A lysine on a helix of the bacterial ribonuclease P protein component is held by both chains of the antibody Fv studied here, through a backbone hydrogen bond from the heavy chain and a salt bridge from the light chain.

Target sequence: MLPVKRRIPKQSLLVALKQNKVFSSELVTLRVHFRKFDPATPSSKTNLFSVIIPNKVLPRAVDRHLIKRRIYQIIEEELKNLKENQTNLIIKIKKNPLNLNFSELKKEIIKLFNQARLLK

Starting Fv: VH: QVQLLESGGKLVKPGGSLRLSCAASGFTFSKYDMIWIRQAPGKGLEWISYIDSDGDIIIYADSLMGRFTISRDNAKNSLYLQMNSLRTEDTAVYYCARLTKVTVKFGFLYIIIDHWGQGTLVTVSS VL: DIVMTQSPLSLPVTPGEPASISCRSSQSLMNNLGINLLEWYLQKPGQSPQLLIYLASNRLSGVPDRFSGSGSGTDFTLKISRVEAEDAGVYYCMQGLSSSETFGGGTKVEIK

Folding the sequences together gives this model.
């Protein structure tokens, strides 16, 4: 389960949505936002993540919690394989993923990380 | 010619509720992210809420403390702001605004406000 | 928590003369791609704001070329090469790096 410290703070999400690069599949959209550049004031060099599951995609809260937990677990397992570039990574689910098992969902997420050149 | 027209601003007592509307025309509304921005009398501008083109991503300023709800109806080319538990500090001109994407280097997209409505005045007073 | 400070607060200008407005941020507005996340807006009396300049120096289509933006990091300038009467109003800088303190306090340009 991805620690809360690796998740995008709510107050930072709007800025991330204003400036990003978008990668998409039929299932998922990945938005990549580069945080500030400040060589004189070091900030965390880690990537931060947000997972968005619209109510219209999964109307039941129990299903949204389940899929969020799975995606955060996938991210945590992949942290060692990701470049740490001070980026905000917003993952939005576009279609109902309940038919996918954990491995299938993981492959879809990793595919977008690869397209975004986030893998080491 | 892009047009955004806000309506619904009026005098409301503290604790009251009010729904603002923004009618959009002259563009494909369903392709654009939208925002509400307010300006208190004699003050600067404050972002208050954001909604993406599909209505899937919604963000509120922390200062609203859950009192406002943004929504859109793409079939009616309309943006809404439901305001509850109104306070005197919510007195402002409320603008709806359209966000557009511009391409910068390396295929990076930046979102700017390219059109504003004329504003609707909300006054919260006893 | 980015503080945007504009100067001057009020700027009386004779028509045809140049004008210069400064905006300073408490933190660098440059992102990891070297892009400065700063915008300039004009709000004419009785009107809604309008975007003039985005990403520090890019003029929005339809904005007259007498407006130019410059600067990097924490120090930014809007210049008007020859002020016209229609340029009167309040000019705001806005940072795109965080959601708090999004707009500067404004500079009122008055035509003498």
């Amino acid at each position: 389960m991805l620690p809360v410290k690796r998740r995008i703070p709510k107050q930072s999400l709007l800025v991330a949505l204003k400036q990003n690069k978008v990668f998409s599949s039929e299932l998922v959209t990945l938005r990549v936002h580069f945080r500030k550049f400040d060589p004189a004031t070091p900030s965390s060099k880690t990537n931060l993540f947000s997972v968005i599951i619209p109510n219209k995609v999964l109307p039941r809260a129990v299903d949204r919690h389940l899929i969020k937990r799975r995606i955060y677990q996938i991210i945590e397992e992949e942290l060692k394989n990701l470049k740490e570039n001070q980026t905000n990574l917003i993952i939005k689910i576009k279609k109902n993923p309940l038919n996918l098992n954990f491995s299938e969902l993981k492959k879809e997420i990793i595919k977008l990380f690869n397209q975004a050149r986030l893998l080491k | 010619q892009v047009q955004l027209l806000e309506s619904g601003g009026k005098l409301v007592k503290p604790g009251g509720s009010l729904r603002l509307s923004c009618a959009a025309s002259g563009f494909t509304f369903s392709k654009y992210d939208m925002i509400w921005i307010r300006q208190a009398p004699g003050k600067g501008l404050e972002w208050i809420s954001y909604i993406d083109s599909d209505g899937d991503i919604i963000i509120y300023a922390d200062s609203l403390m859950g009192r406002f709800t943004i929504s859109r109806d793409n079939a009616k080319n309309s943006l809404y702001l439901q305001m509850n538990s109104l306070r005197t500090e919510d007195t402002a001109v409320y603008y709806c605004a359209r966000l557009t994407k511009v391409t910068v280097k390396f295929g990076f997209l930046y979102i700017i406000i390219d059109h504003w409505g004329q504003g609707t005045l909300v006054t919260v007073s006893s | 928590d980015i503080v945007m400070t504009q100067s001057p607060l009020s700027l009386p200008v004779t028509p045809g003369e140049p004008a210069s407005i400064s905006c300073r941020s408490s933190q660098s507005l440059m992102n990891n791609l070297g892009i400065n996340l700063l915008e300039w807006y004009l709000q004419k009396p009785g009107q809604s704001p309008q975007l003039l300049i985005y990403l520090a120096s890019n003029r929005l289509s339809g904005v007259p070329d007498r407006f130019s933006g410059s600067g990097s990091g924490t120090d930014f300038t809007l210049k008007i090469s020859r002020v016209e009467a229609e340029d009167a109003g309040v000019y705001y800088c806005m940072q795109g790096l965080s959601s708090s303190e999004t707009f500067g306090g404004g500079t009122k340009v008055e035509i003498k």

Every structure and binding outcome below comes from computation, with no experiment behind it. Antibody residues carry the prefix H: (heavy) or L: (light) and are numbered sequentially along each chain. Target residues, such as that lysine, K18, have no prefix. Each candidate is compared with the parent sequence, the best design so far, which is replaced only when a candidate outperforms it.

The first candidate carries L:M94L, at a CDR-L3 methionine that only grazes K18. Predicted binding is unchanged. The leucine finds no steady partner, suggesting that the original contact contributes little.

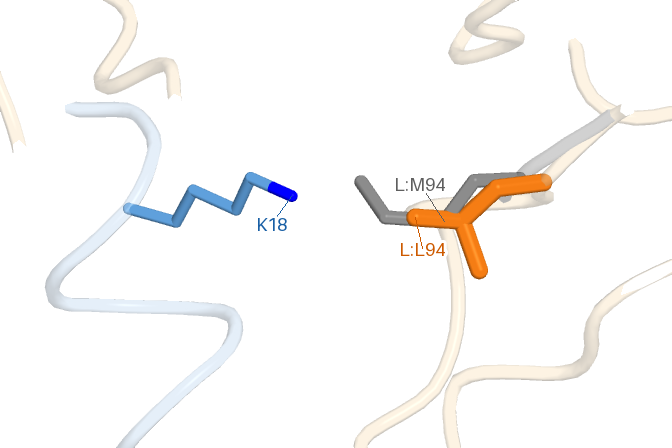
L:M94L beside K18, with the old side chain in gray, the new one in orange and the target residue in blue. Here and below, any dashes link polar atoms that lie close in one sampled model; only those that persist from model to model count as bonds in the text.

H:F108P replaces a CDR-H3 phenylalanine that lies against N20, K21 and F34. This candidate ranks far worse. No reliable pose emerges, so there are no new contacts to inspect. Proline removes the aromatic ring and constrains the backbone, and either change could unsettle the loop's fit along the target strand.

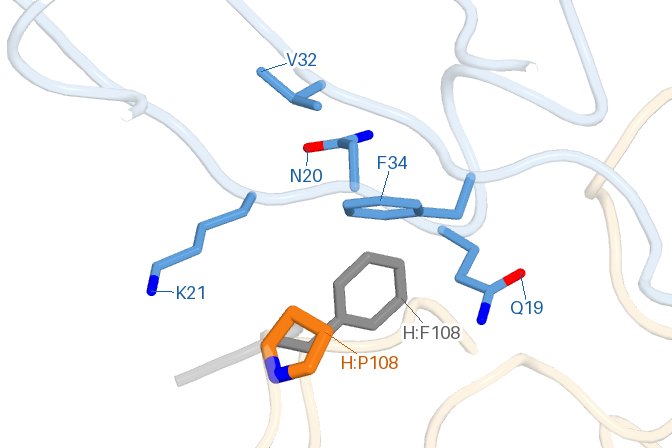
H:F108P laid onto the parent's pose, with Q19, N20, K21, V32 and F34.

Next door, H:G107Y puts a large ring on a glycine that brushes K21. Computed binding goes down. The tyrosine only skims N20, K21 and V22, and H:F106 loses its backbone hydrogen bond to K21, although H:L109 gains packing on V22. The loop probably shifts to accommodate a side chain that offers little in return.

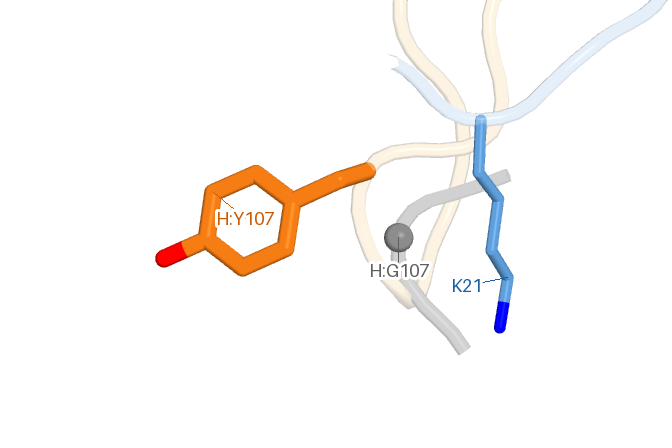
H:G107Y beside K21.

In CDR-L1, L:N32L changes an asparagine that rests on F34 and shares a backbone hydrogen bond with R35. The candidate ranks about level with the parent sequence. Leucine touches F34, R35, K36, F37 and Q86, but the hydrogen bond is gone, so the wider packing may merely offset that loss.

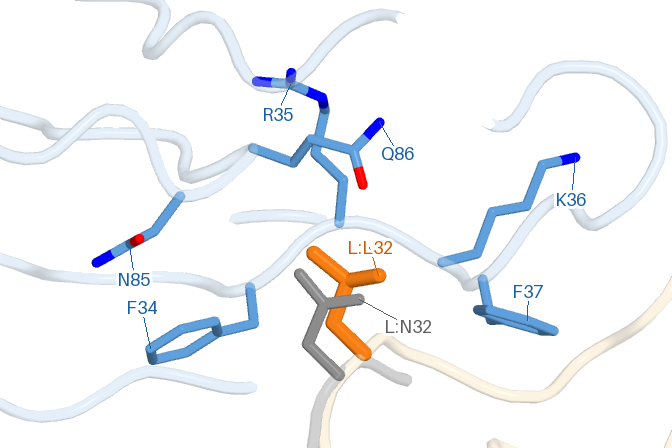
L:N32L among F34, R35, K36, F37 and Q86.

H:I111L alters the CDR-H3 isoleucine that packs against K18 and pairs with its backbone. The mutation is expected to enhance affinity, and it joins the parent sequence. Leucine makes the same contacts, so they do not explain the gain. Moving the side-chain branch away from the backbone may let the loop sit with less strain.

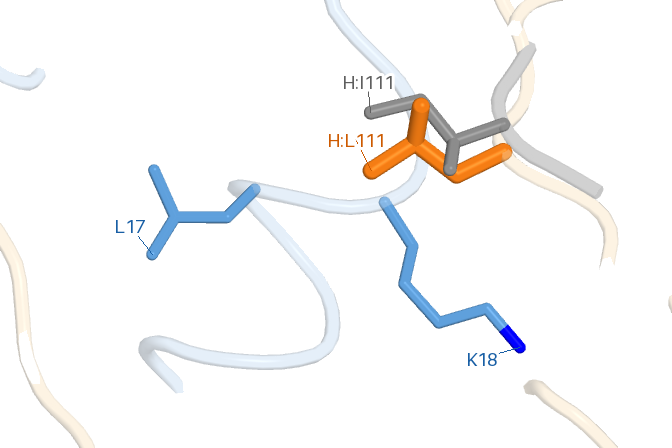
H:I111L next to L17 and K18.

H:G107A returns to the glycine at the edge of K21, adding just a methyl group. It underperforms in silico. Alanine still hardly reaches K21, while H:F108 trades F34 for Q19 and H:L109 picks up V22. Since small and large side chains both do harm, the loop likely relies on a backbone shape that glycine adopts most easily.

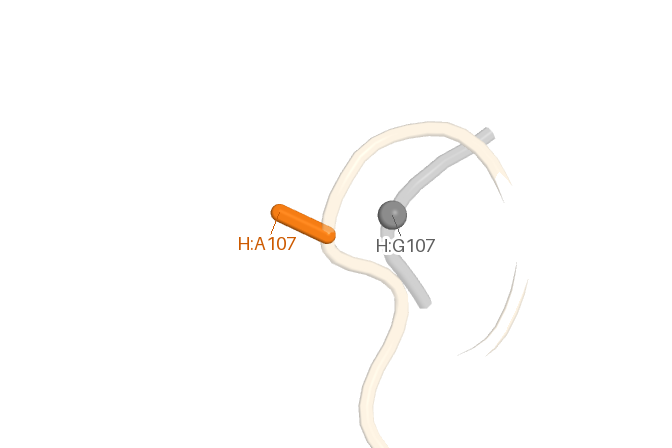
H:G107A in close-up, with no target residue near enough to draw.

L:L97K puts a charge on a CDR-L3 position where leucine leans against K36. Predicted binding is reduced. The lysine keeps that contact, while at K18 the salt bridge from L:E39 disappears and L:E101 moves into contact. Repulsion between the new lysine and K36 is a plausible cause.

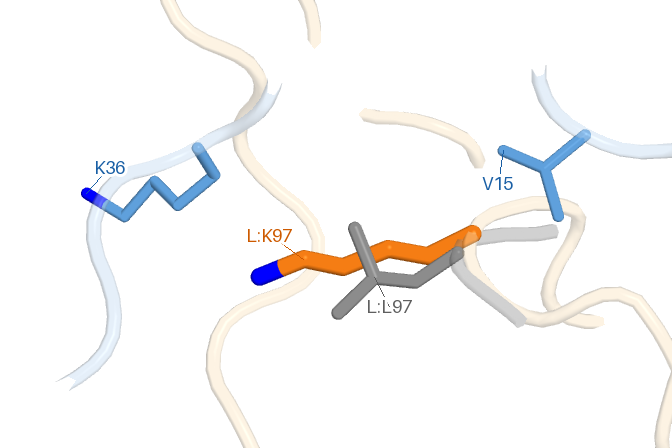
L:L97K with V15 and K36.

In CDR-H2, H:I57F enlarges an isoleucine nestled against L17, I52 and K92. Computed binding goes down sharply. The ring keeps L17 and I52 and reaches L13 but leaves K92, and H:D54 gains a salt bridge to K56. This hydrophobic patch seems to select for shape, and a rigid ring may be too bulky for it.

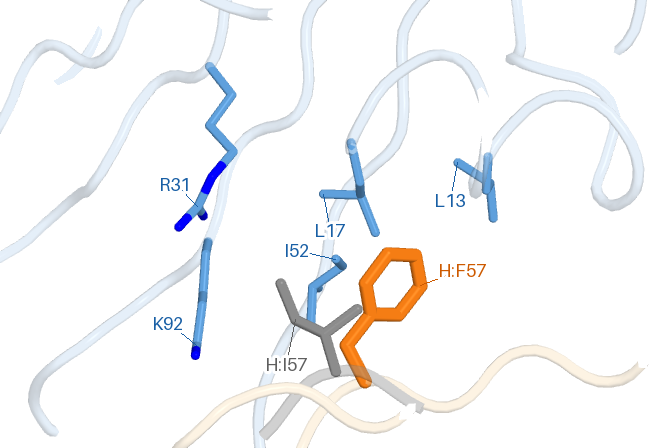
H:I57F among L13, L17, R31, I52 and K92.

L:N31H replaces a CDR-L1 asparagine that hydrogen-bonds to Q19. The ranking hardly moves. The new ring bonds to the target's histidine H33 and the backbone of F34, and packs along H33 to K36. However, the Q19 bond goes, as does the packing of H:Y110 on K18 and L:N32 on R35, so gains and losses apparently cancel.

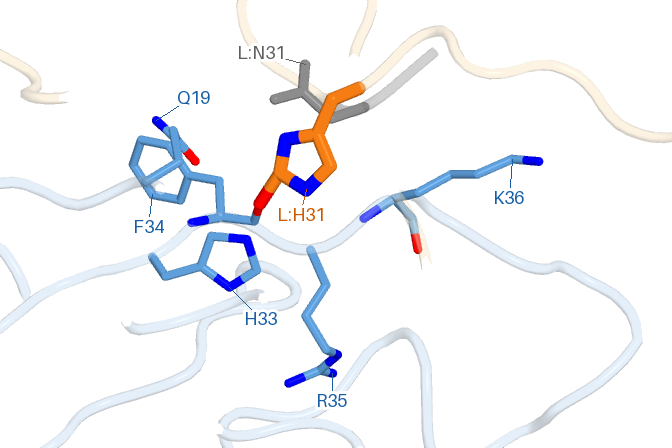
L:N31H with Q19 and the target stretch from H33 to K36.

L:N31K exchanges the same Q19-bonded asparagine for lysine. This mutation is expected to reduce affinity. Lysine also bonds to H33, but without histidine's broad packing, while H:Y110 loses Q19 and L:L33 loses F34. Little seems to repay these losses, and a positive charge near R35 and K36 may add to the cost.

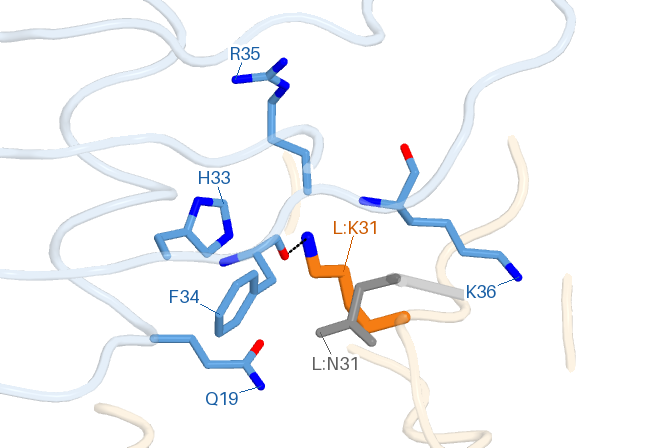
L:N31K with target residues Q19, H33, F34, R35 and K36.

L:S98T adds a methyl group to a CDR-L3 serine in glancing contact with V15. Computed binding holds steady. Threonine touches V15 just as lightly, probably burying too little surface to matter.

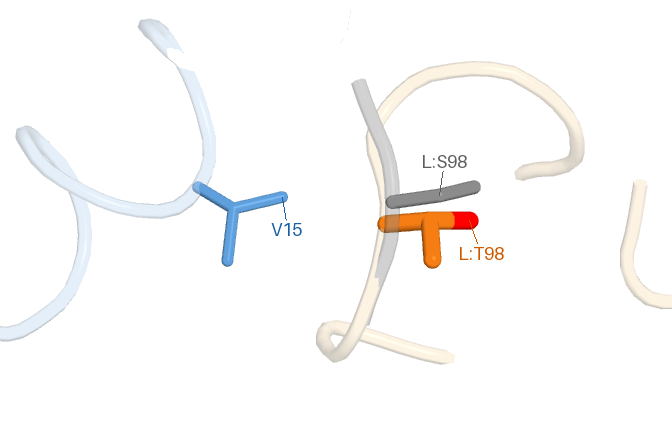
L:S98T beside V15.

H:D56S removes a charge from CDR-H2, where the aspartate rests on P54 and forms salt bridges with K56 and K92. The candidate outperforms the parent sequence in silico and takes its place. Serine keeps the P54 contact and hydrogen-bonds to K92. H:D52 and H:D54 already pair with K92, so a third carboxylate may cost more in repulsion and lost hydration than its salt bridges return.

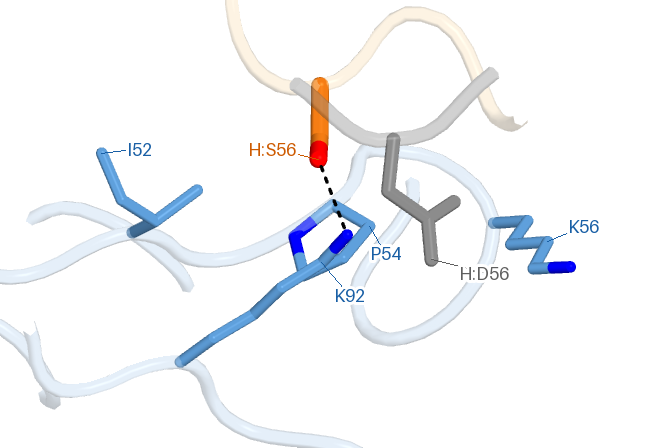
H:D56S with I52, P54, K56 and K92.

The next candidate combines L:L97V, L:S99D and L:E101L in CDR-L3. In the parent sequence, L:L97 lies against K36, L:S99 against Q11, and L:E101 only just reaches L14 and K18. Predicted binding is improved, and all three mutations are carried forward. L:V97 sits loosely by V15 and K36, L:D99 packs against Q11 and S12 and hydrogen-bonds to S12, and L:L101 settles onto L14 and K18. A closer fit along the helix is the likely reason, as leucine suits both L14 and the aliphatic stem of a lysine. Because the mutations arrive together, none can take the credit alone.

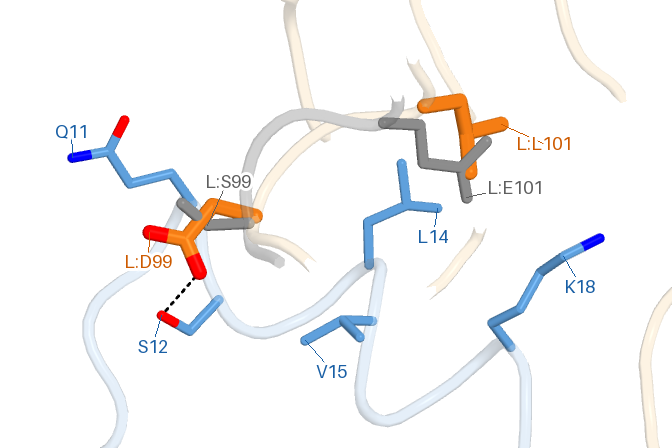
L:S99D and L:E101L along Q11, S12, L14, V15 and K18.

L:M30K changes a CDR-L1 methionine on the fringe of K36. The candidate performs much like the parent sequence in silico. The lysine stays equally peripheral, presumably with its charge out in solvent.

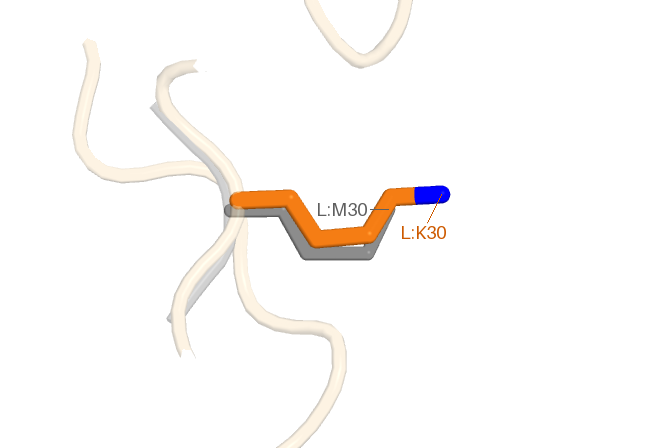
L:M30K in close-up, with no target residue within drawing range.

H:I58T makes a CDR-H2 position more polar, where isoleucine has only a faint contact with K10. Predicted binding is essentially unchanged. Threonine is just as loosely engaged, which suggests that this side chain does little at the interface.

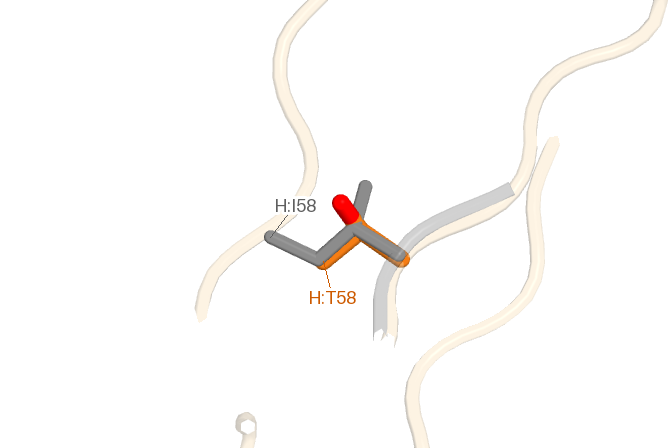
H:I58T, with no target residue close enough to appear.

L:E39D shortens the CDR-L1 glutamate that forms the salt bridge with K18. It ranks about the same, so the parent sequence keeps glutamate. Aspartate scarcely reaches the lysine, implying that this conspicuous salt bridge has little net value.

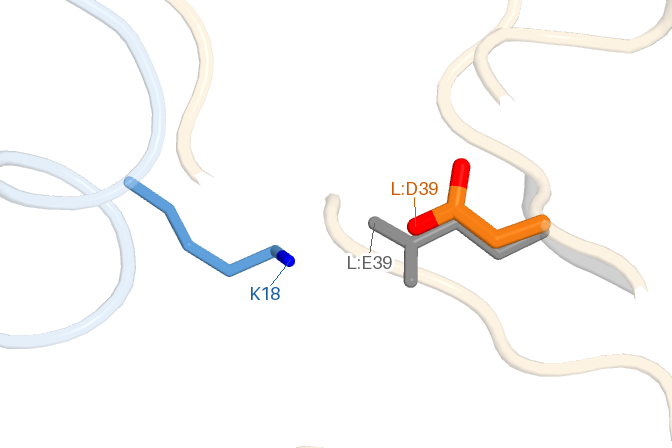
L:E39D beside K18.

The best design overall carries H:D56S, H:I111L, L:L97V, L:S99D and L:E101L. It ranks far better than the starting Fv, and its interface is predicted with confidence.

Final Fv: VH: QVQLLESGGKLVKPGGSLRLSCAASGFTFSKYDMIWIRQAPGKGLEWISYIDSDGSIIIYADSLMGRFTISRDNAKNSLYLQMNSLRTEDTAVYYCARLTKVTVKFGFLYLIIDHWGQGTLVTVSS VL: DIVMTQSPLSLPVTPGEPASISCRSSQSLMNNLGINLLEWYLQKPGQSPQLLIYLASNRLSGVPDRFSGSGSGTDFTLKISRVEAEDAGVYYCMQGVSDSLTFGGGTKVEIK

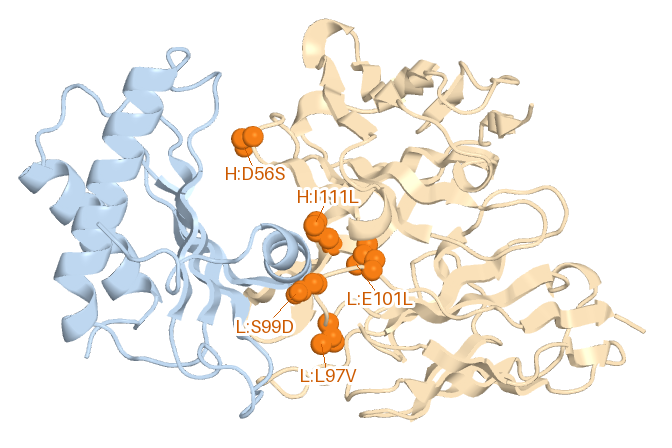
The whole final complex, with the target in pale blue, the binder in pale orange and the side chains that differ from the start as orange spheres.

The predictions favor a binder that covers the target helix with well-fitted nonpolar side chains and follows K18 to K21 with backbone hydrogen bonds. H:W47, H:Y50, H:I57 and H:I59 cover the patch formed by L13, L14, L17 and I52, with isoleucine strongly preferred over phenylalanine at H:57. In CDR-H3, H:F106, H:L109 and H:L111 supply the backbone bonds, and the favored loop has glycine at H:107, phenylalanine at H:108 and leucine at H:111. Around K92, the models prefer a small neutral hydrogen-bonding residue at H:56 alongside the acidic H:D52 and H:D54. In CDR-L3, they favor L:V97, L:D99 and L:L101 as a set.

The changes to avoid, by these predictions, are a side chain at H:107, proline at H:108, an aromatic ring at H:57, and lysine at L:31 or L:97, near the basic loop holding R35 and K36. The mutations tried at L:30, L:32, L:39, L:94, L:98 and H:58, like histidine at L:31, are tolerated but bring no computed gain.